# A minibinder against polyamine aminopropyltransferase

The binder covers a surface of polyamine aminopropyltransferase from Alphaproteobacteria that is built largely of loops, with contributions from strands and helices. The binder itself is a three-helix protein of 85 residues.

Target sequence: MTRIFSETLHRGYAQTMAIEGDMLADERSSFQHIQIFDTPSVGRVMVLDGNVQITERDEASYSEMLTHLPILETGTVKRVLIIGGGDGAVAEEALKHPDLHVDMCEIDERVVALCKTHLASVHKGVFDHPRFTLHVRDAFDFMREGENRGAFDLIVADRPDPIGPAEVLFRTEFYELLRESLTDTGVVVFQNGVPFFQPEELSGTLAQLRQVFSHSGCYLTVTPTYVGGFMALTWGSRGTALGSAPRHVVEERFRHSTIQTDYYNVDIHAAAFMLPEWIRRLTHR

Starting binder sequence: MNEEEREILEMLEELEEEALEVLEAIRSGDTESLSESPEELFNKIRARASYAFYHGRSIEEEEVVEAKKRVNKTLTEIFLLIRAS

Co-folded model of the target and the binder:
């Protein structure tokens, strides 16, 4: 009998996928329920608290667009902080660029351990990379340390927004801390969910970014196993606006980098900033 | 309510209980009875709550929505008291 995984993240709307073979992981950490299993259609999948987080088949659009776009737009990235990202996908893509170093703050060590064991096709050994450092810590506490102030050229937030406790006060402090952890030309980029089902998450994050950064906005990717179509990737910059780099500059940087990609190319880079009208309206709220 | 919604609700209810113990200790002036400092306990509860809030961000089930509000309220009170000291 074929077992079925069901994701019901959105009220009245679900996706399902067949589970192939035995569960590879099914445990609760101090933070979340972690499941890893194989599927016939999208490869190996990690699910956190019932929500699909990453699949082998579509992770490239996510990980590549969170890294290569801002790196090639700015041209000055030497130090990257990844907040979350314990599957290693974002770190692996970032480290394709030979001159940068990655610090990852992932608070849930069980995610890291299970991903090391079961998702090597995703992380490709990144946890052992000489230019990678793992911090099993809360990123808020990490960024408050003086040595981490003004330290990062790119911050990739691949973790839960701090929407939780003390929401108003903590959210303001978190966004200010992100700005203060960046170099003068630094950029933060967020995985901001799927605007089709949660438009207020996009408009709310952009409102917060506008309060803290002189330049902010969003661009899009498509991760097929995130129900709702477009995923929004929001950003705040202490330097120039993302999307302002001339196309020929991005082309030259990409060609010079010699990185291999499955989703990213310079055409998709440019197209990512072209918003459907209904999304464009959300960005003006 | 489906199984994932129940699990998130259970986590939120556990977090509320833990947070209320910290808040009561601060208000009564008996923080020495806590296993760790109020700030340390607050940070641990906040970190766990942020995951539950994120993973449950689209849940409209009334019990979950109300539990999120109670956790948020309690932790906000703790946060403000810690910052005032």
């Amino acid at each position: 009998m074929t077992r079925i995984f069901s994701e019901t993240l959105h009220r009245g709307y679900a996706q399902t996928m067949a589970i192939e073979g035995d569960m590879l992981a099914d445990e609760r950490s101090s933070f979340q329920h972690i499941q890893i299993f194989d599927t016939p259609s999208v490869g190996r999948v990690m699910v956190l608290d019932g929500n699909v987080q990453i699949t082998e088949r579509d992770e490239a659009s996510y990980s590549e667009m969170l890294t290569h776009l801002p790196i090639l737009e700015t041209g000055t990235v030497k130090r990257v902080l990844i907040i979350g990202g314990g599957d290693g996908a974002v770190a692996e893509e970032a480290l394709k660029h030979p001159d940068l170093h990655v610090d990852m703050c992932e608070i849930d060590e069980r995610v890291v351990a299970l991903c090391k064991t079961h998702l090597a096709s995703v992380h490709k050994g990144v946890f052992d990379h000489p230019r990678f450092t793992l911090h099993v810590r809360d990123a808020f506490d990490f960024m408050r340390e003086g040595e981490n102030r003004g330290a990062f050229d790119l911050i990739v937030a691949d973790r839960p927004d701090p929407i939780g406790p003390a929401e108003v006060l903590f959210r303001t402090e978190f966004y200010e801390l992100l700005r203060e952890s960046l170099t003068d030309t630094g950029v933060v980029v967020f995985q901001n969910g799927v605007p089709f089902f949660q438009p207020e998450e996009l408009s709310g994050t952009l409102a917060q970014l506008r309060q803290v950064f002189s330049h902010s906005g969003c661009y899009l990717t498509v991760t097929p196993t995130y129900v709702g179509g477009f995923m929004a990737l929001t950003w705040g910059s202490r330097g120039t606006a993302l999307g302002s780099a001339p196309r020929h500059v991005v082309e030259e940087r990409f060609r010079h980098s010699t990185i291999q990609t499955d989703y990213y190319n310079v055409d998709i880079h440019a197209a990512a900033f072209m918003l459907p009208e209904w999304i464009r309206r959300l960005t003006h709220r | 309510m489906n199984e994932e919604e129940r699990e998130i609700l259970e986590m939120l209810e556990e977090l509320e209980e833990e947070a209320l113990e910290v808040l009561e200790a601060i208000r009564s002036g008996d923080t020495e009875s806590l296993s760790e400092s109020p700030e340390e306990l607050f940070n641990k509860i906040r970190a766990r709550a942020s995951y539950a809030f994120y993973h449950g961000r689209s849940i409209e089930e009334e019990e979950v929505v109300e539990a999120k509000k109670r956790v948020n309220k309690t932790l906000t009170e703790i946060f403000l008291l810690i910052r005032a000291s």

All structures and mutation effects described here are inferred from computational predictions, not measured. Each round mutates the parent sequence, meaning the best binder design up to that point.

## The binder's helices and the loop after helix 2

From what the model says, Arg46→Met in helix 2 likely diminishes binding. Neither the starting design nor the variant is placed reliably on the target, so contacts cannot explain the loss.

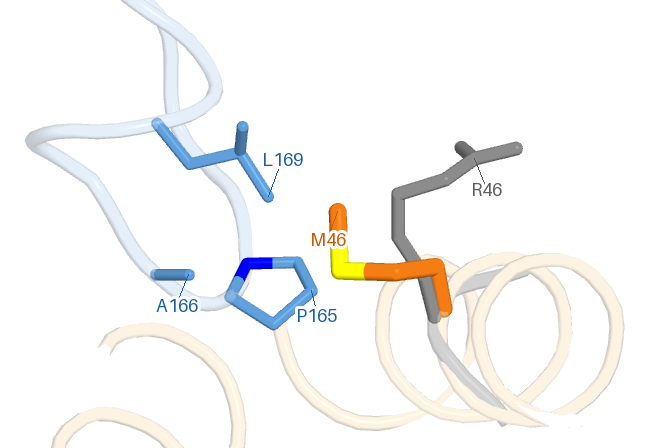
Arg46→Met near target Pro165, Ala166 and Leu169, with the old binder overlaid on the new pose, the old side chain gray, the new one orange and target residues blue. Throughout, dashed lines are the polar contacts of just the one model drawn; the text follows the consensus of the predictions, so the two can differ.

Following Ala47→Met, the complex is predicted to be less stable. A long, flexible side chain replaces a methyl group on helix 2, but its partners are uncertain, and alanine stays.

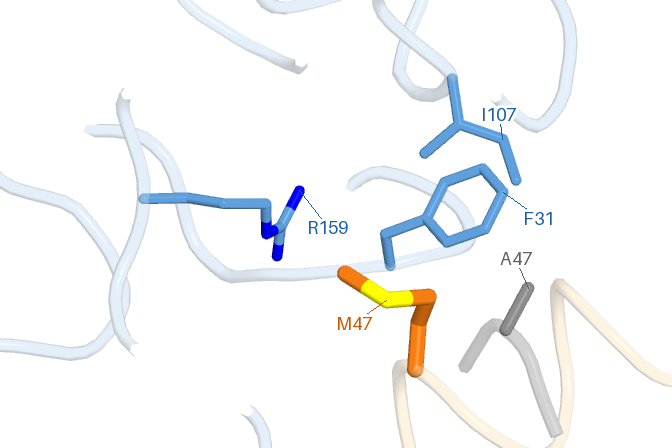
Ala47→Met with target Phe31, Ile107 and Arg159.

The next round evaluates Glu61→Asp, and the result is expected to bind about as tightly as the parent sequence. The shorter loop residue keeps its charge and forms no lasting contact with the target, which may explain the indifference. It is not adopted.

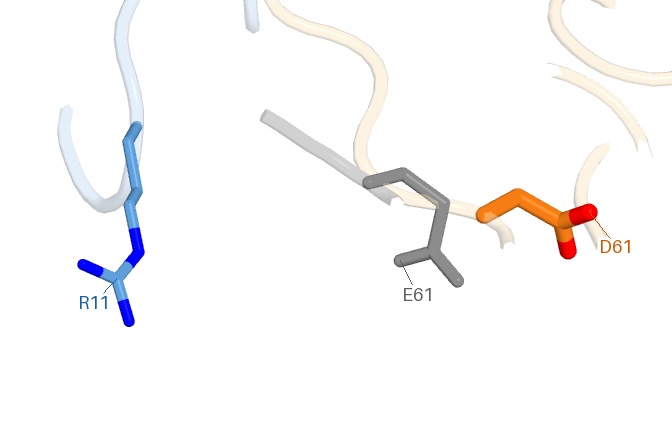
Glu61→Asp with target Arg11.

Of the parent sequence and the Phe79→Trp variant, the better predicted binder is the parent. The mutation enlarges an aromatic side chain on helix 3, though without a dependable pose, crowding is only a possible cause.

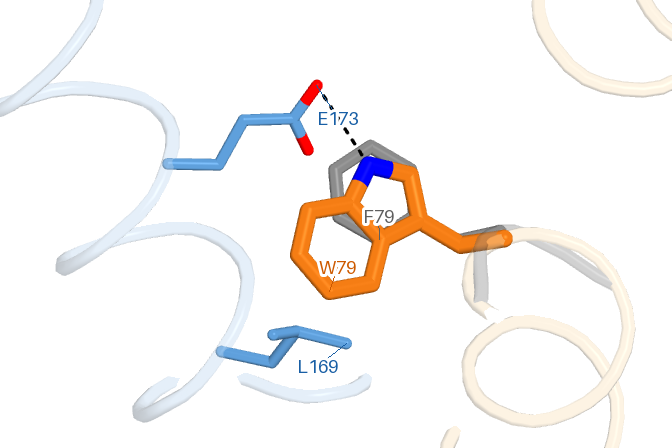
Phe79→Trp with target Leu169 and Glu173, the old binder overlaid on the new pose.

According to the model, Arg57→Lys likely weakens binding. This loop position stays positive but loses its guanidinium group, and the docking is too uncertain to show why that matters.

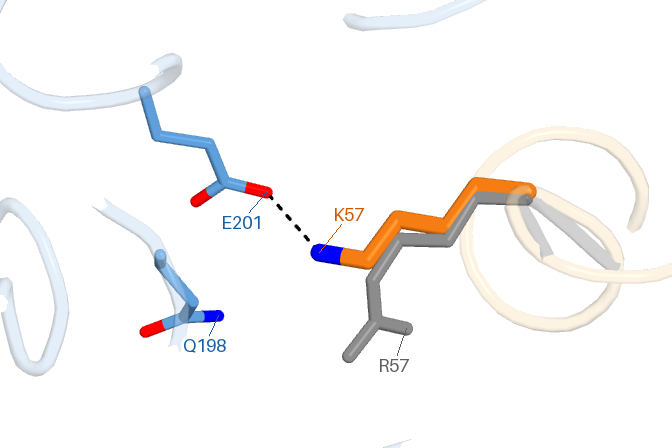
Arg57→Lys with target Gln198 and Glu201, the old binder overlaid on the new pose.

After Arg57→Glu, the modelled complex is also less stable. Contacts remain unresolved, but since both keeping and reversing the charge fare worse, arginine may offer something beyond charge alone.

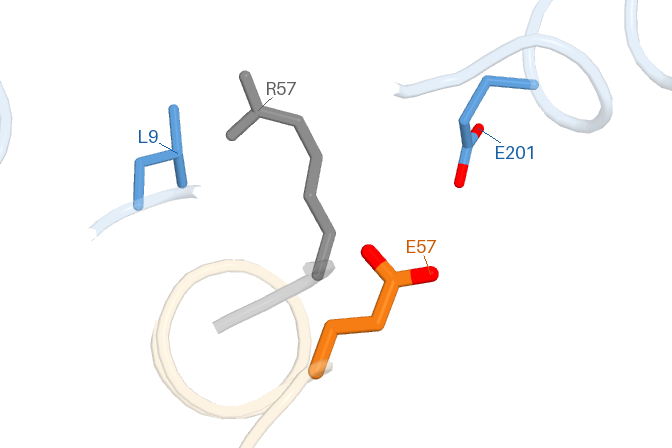
Arg57→Glu with target Leu9 and Glu201.

With Leu15→Ile, the resulting design is a looser predicted binder than the parent sequence. No contacts can be assigned. Isoleucine branches nearer the backbone and generally suits helices less well, so the cost might lie within helix 1.

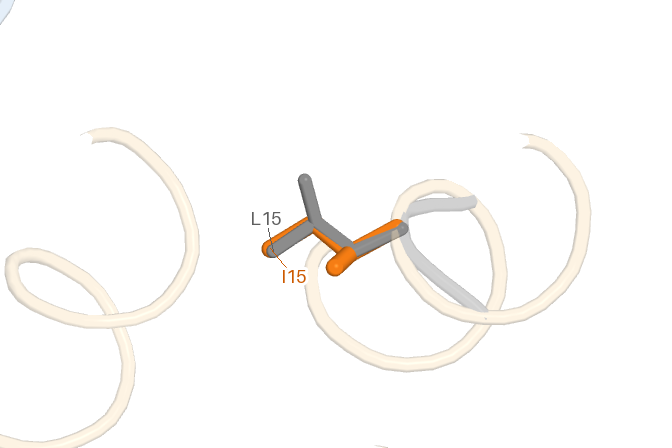
Leu15→Ile, the old binder overlaid on the new pose, with no target residue near enough to draw.

Between the parent sequence and the His55→Phe variant, neither is clearly the better predicted binder. Both put a flat ring at this helix 2 position, and neither settles into a trustworthy pose. Histidine is retained.

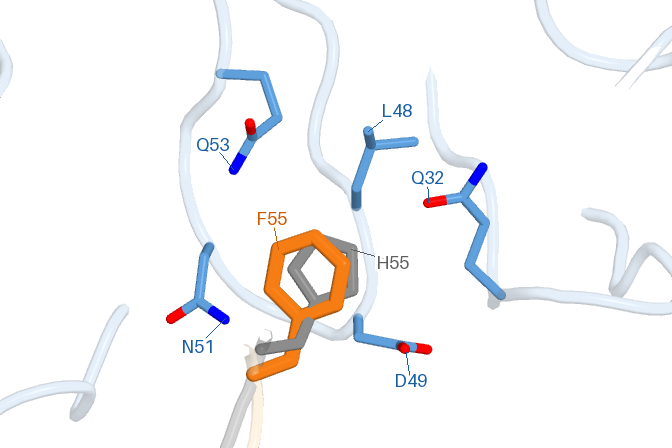
His55→Phe with target Gln32, Leu48, Asp49, Asn51 and Gln53.

The model suggests that His55→Glu diminishes binding. A carboxylate seems less welcome here than a ring, although no reliable contacts confirm this. The starting design is still the parent sequence.

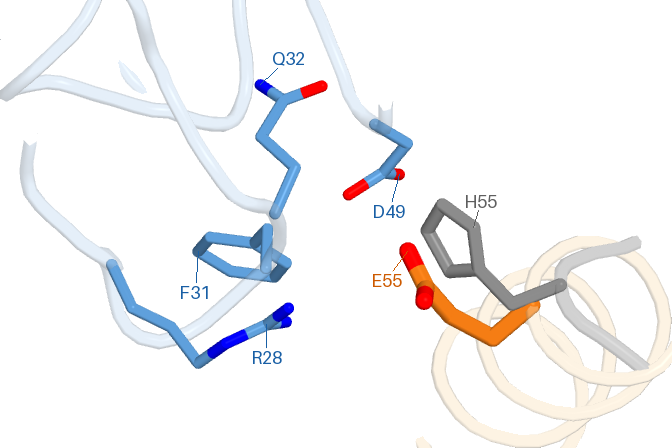
His55→Glu with target Arg28, Phe31, Gln32 and Asp49, the old binder overlaid on the new pose.

## The surface around target Phe31

Following Met11→Arg + Ala47→Ile, the complex is predicted to be far more stable, and both mutations are carried forward. Where the parent had no well-defined placement, binder Arg11 on helix 1 now forms a salt bridge with target Asp49 and a hydrogen bond to the backbone of target Phe31. Binder Ile47 rests against target Phe31, Ile107 and Asp138.

A directional polar anchor beside a compact nonpolar contact plausibly fixes the binder's orientation. Neither mutation is tested alone, so the gain belongs to the pair. The earlier loss with methionine at position 47 suggests that simply adding nonpolar bulk there is not enough.

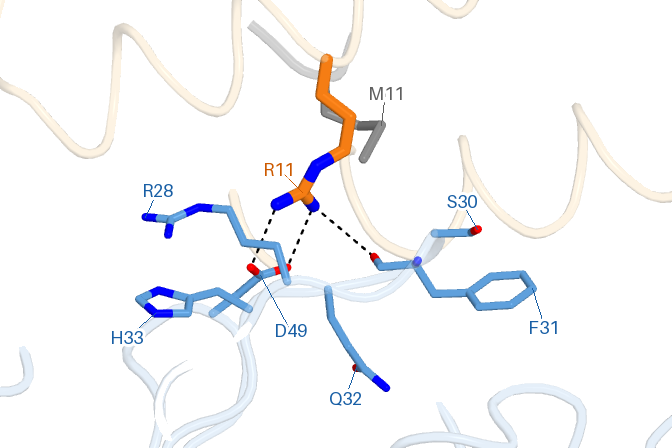
Met11→Arg with target Arg28, Phe31, Gln32 and Asp49.

## The target stretch from Asp158 to Phe170

Tyr54→Lys comes next, giving a binder modelled to be about as tight as the parent sequence. On helix 2, the tyrosine lies against target Pro160, whereas lysine only grazes target Asp158, and binder His55 also loses its contact with target Leu48. These losses do not explain the level outcome, unless that packing contributes little. Tyrosine stays.

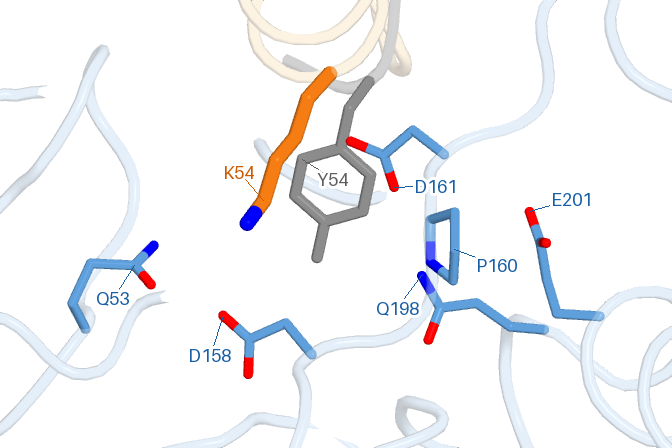
Tyr54→Lys with target Asp158, Pro160, Asp161 and Glu201.

Of the parent sequence and the Phe79→Leu variant, the better predicted binder is the variant, which becomes the new parent. Phenylalanine touches target Ala166, Leu169 and Phe170. Leucine gives up Ala166 but keeps the others, and neighbouring binder Leu80 now reaches target Leu169. A smaller nonpolar side chain may let helix 3 sit more snugly on this helical patch, which would also fit the poorer result with tryptophan.

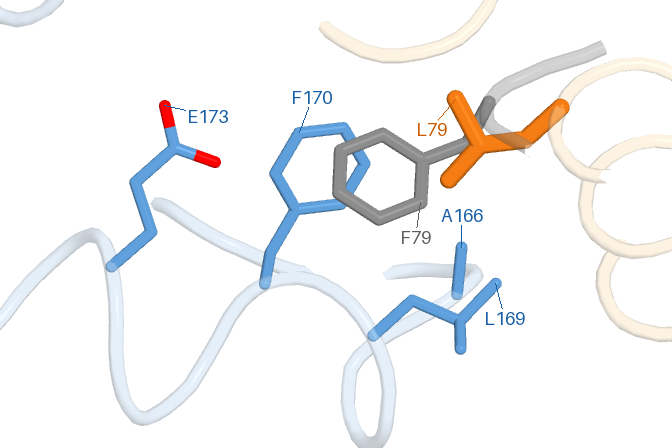
Phe79→Leu with target Ala166, Leu169, Phe170 and Glu173.

## Target Asp49 and the surrounding surface

From what the model says, Phe53→Tyr + His55→Gln likely reduces binding, and the pair is dropped. Either ring at binder position 53 lies against target Gly164 and Pro165. Binder His55 hydrogen-bonds to target Gln32, makes a backbone hydrogen bond with Asn51 and packs against Leu48 and Asp49, while glutamine keeps only the Asp49 contact. Binder Arg11 also comes close to the like-charged target Arg28. The thinner network at position 55 is a plausible cause, but the mutations are not separated.

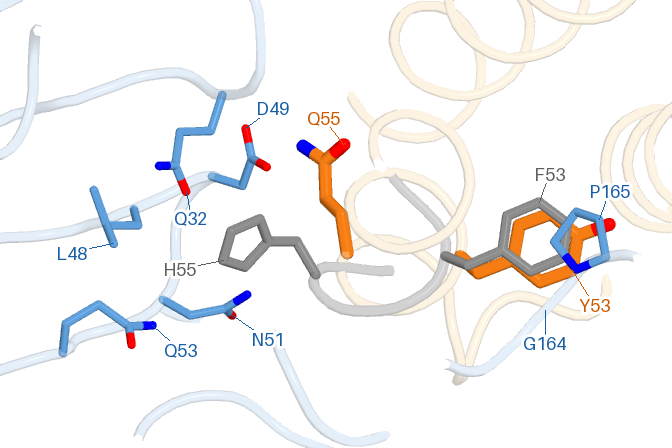
Phe53→Tyr + His55→Gln with target Gln32, Leu48, Asp49, Asn51, Gly164 and Pro165.

Following Glu4→Arg, the computed complex is more stable, and the mutation joins the parent sequence. Glutamate, near the start of helix 1, only brushes target Asp49 and Gly50. Arginine hydrogen-bonds to the backbones of target Thr8 and Asp49 and lies against Gly50. Elsewhere, binder Ser50 gains a hydrogen bond to target Arg159, as does binder His55 to target Asn51. The benefit probably comes from offering a long donor to loop carbonyls while removing a negative charge near an aspartate.

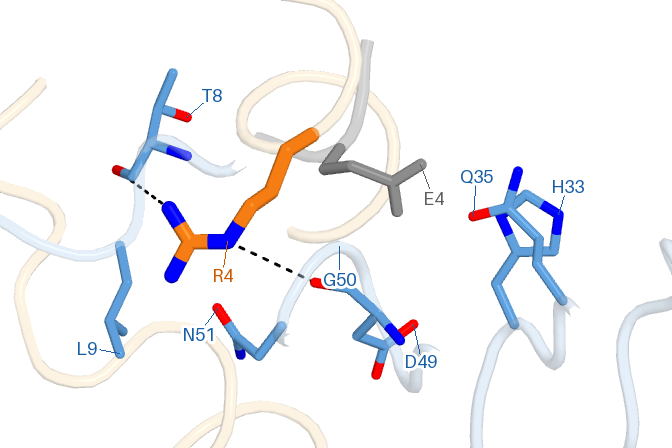
Glu4→Arg with target Thr8, Leu9, Asp49 and Gly50.

When Arg11→Ser + Arg57→Leu is evaluated, the result is a far looser predicted binder than the parent sequence, which is kept. Binder Arg11 gives up its salt bridge to target Asp49, its hydrogen bond to the Phe31 backbone and its packing against Gln32, and serine offers only a hydrogen bond to target Arg28. Binder Leu57 still touches target Glu201 but cannot form arginine's salt bridge. Binder Glu7 loses its salt bridge to target Arg28, though it also escapes the like charge of Asp49. Lost charge pairing likely explains the large drop, with each mutation's share unknown.

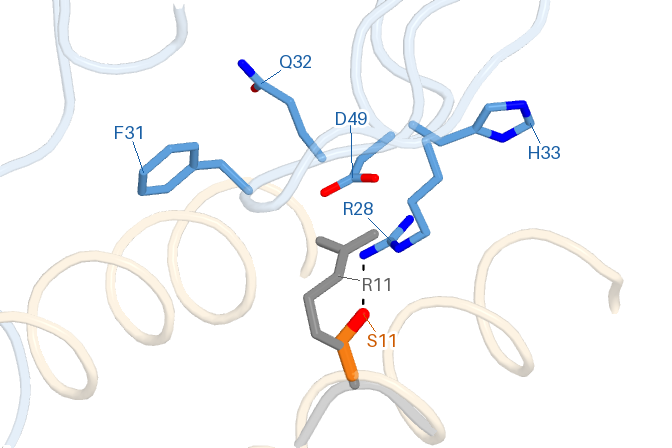
Arg11→Ser with target Arg28, Phe31, Gln32, His33 and Asp49.

Between the parent sequence and the Tyr51→Glu + His55→Arg variant, the parent is by far the better predicted binder. Binder Tyr51 nestles among target Phe31, Gln32, Ile107 and Arg159, and glutamate trades this for a salt bridge with Arg159. Binder Arg55 preserves most of histidine's contacts, but of the bonding to target Asn51 only the backbone interaction remains. Binder Arg46 gains a salt bridge with target Asp138, while binder Arg4 loses its bond to the target Asp49 backbone. The new salt bridges apparently cannot make up for lost aromatic packing and hydrogen bonds, although either mutation could be responsible.

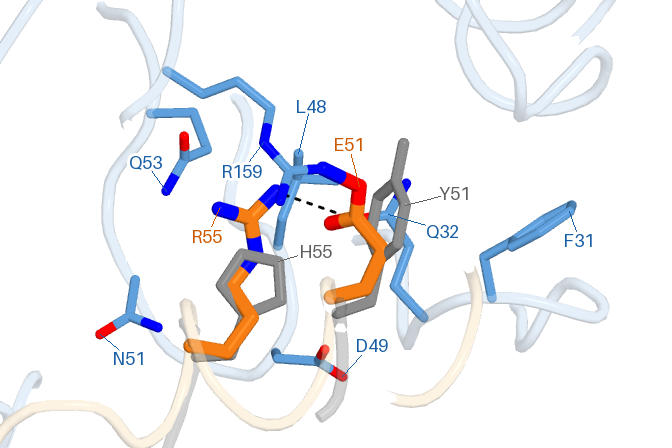
Tyr51→Glu + His55→Arg with target Phe31, Gln32, Asp49, Asn51 and Arg159.

## The whole interface

The best design carries Glu4→Arg + Met11→Arg + Ala47→Ile + Phe79→Leu. It is predicted to bind far better than the start, with a confidently modelled interface.

Final binder sequence: MNEREREILERLEELEEEALEVLEAIRSGDTESLSESPEELFNKIRIRASYAFYHGRSIEEEEVVEAKKRVNKTLTEILLLIRAS

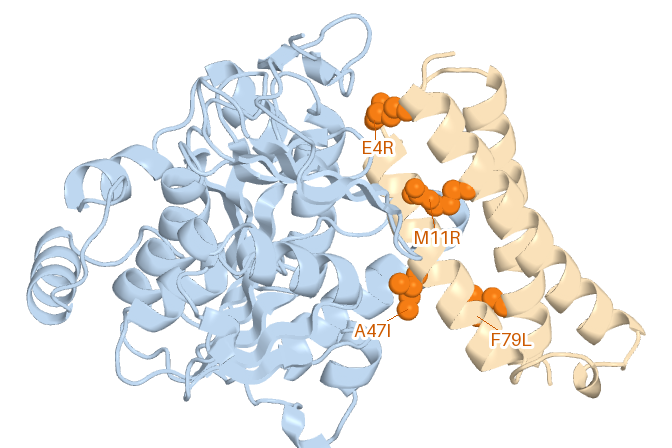
The final complex, with the target pale blue, the binder pale orange and side chains that differ from the start as orange spheres.

The predictions favor long, positive hydrogen-bond donors facing target Asp49 and the nearby loop backbones, as supplied by binder Arg4 and Arg11. Around target Phe31 and Ile107, they favor nonpolar and aromatic packing from binder Ile47 and Tyr51, although the support for Arg11, Ile47 and Tyr51 comes from paired mutations. Histidine at binder position 55 combines packing with hydrogen bonds, and no tested replacement improves on it. Arginine at 57 pairs with target Glu201, and leucine at 79 suits target Leu169 and Phe170 better than an aromatic ring does. Binder positions 54 and 61 tolerate the substitutions tried.

The same predictions argue against glutamate at binder positions 4 and 55, methionine at 46 or 47, isoleucine at 15, added bulk at 79 and replacing Arg57. They also caution against giving up a well-packed aromatic side chain for a salt bridge.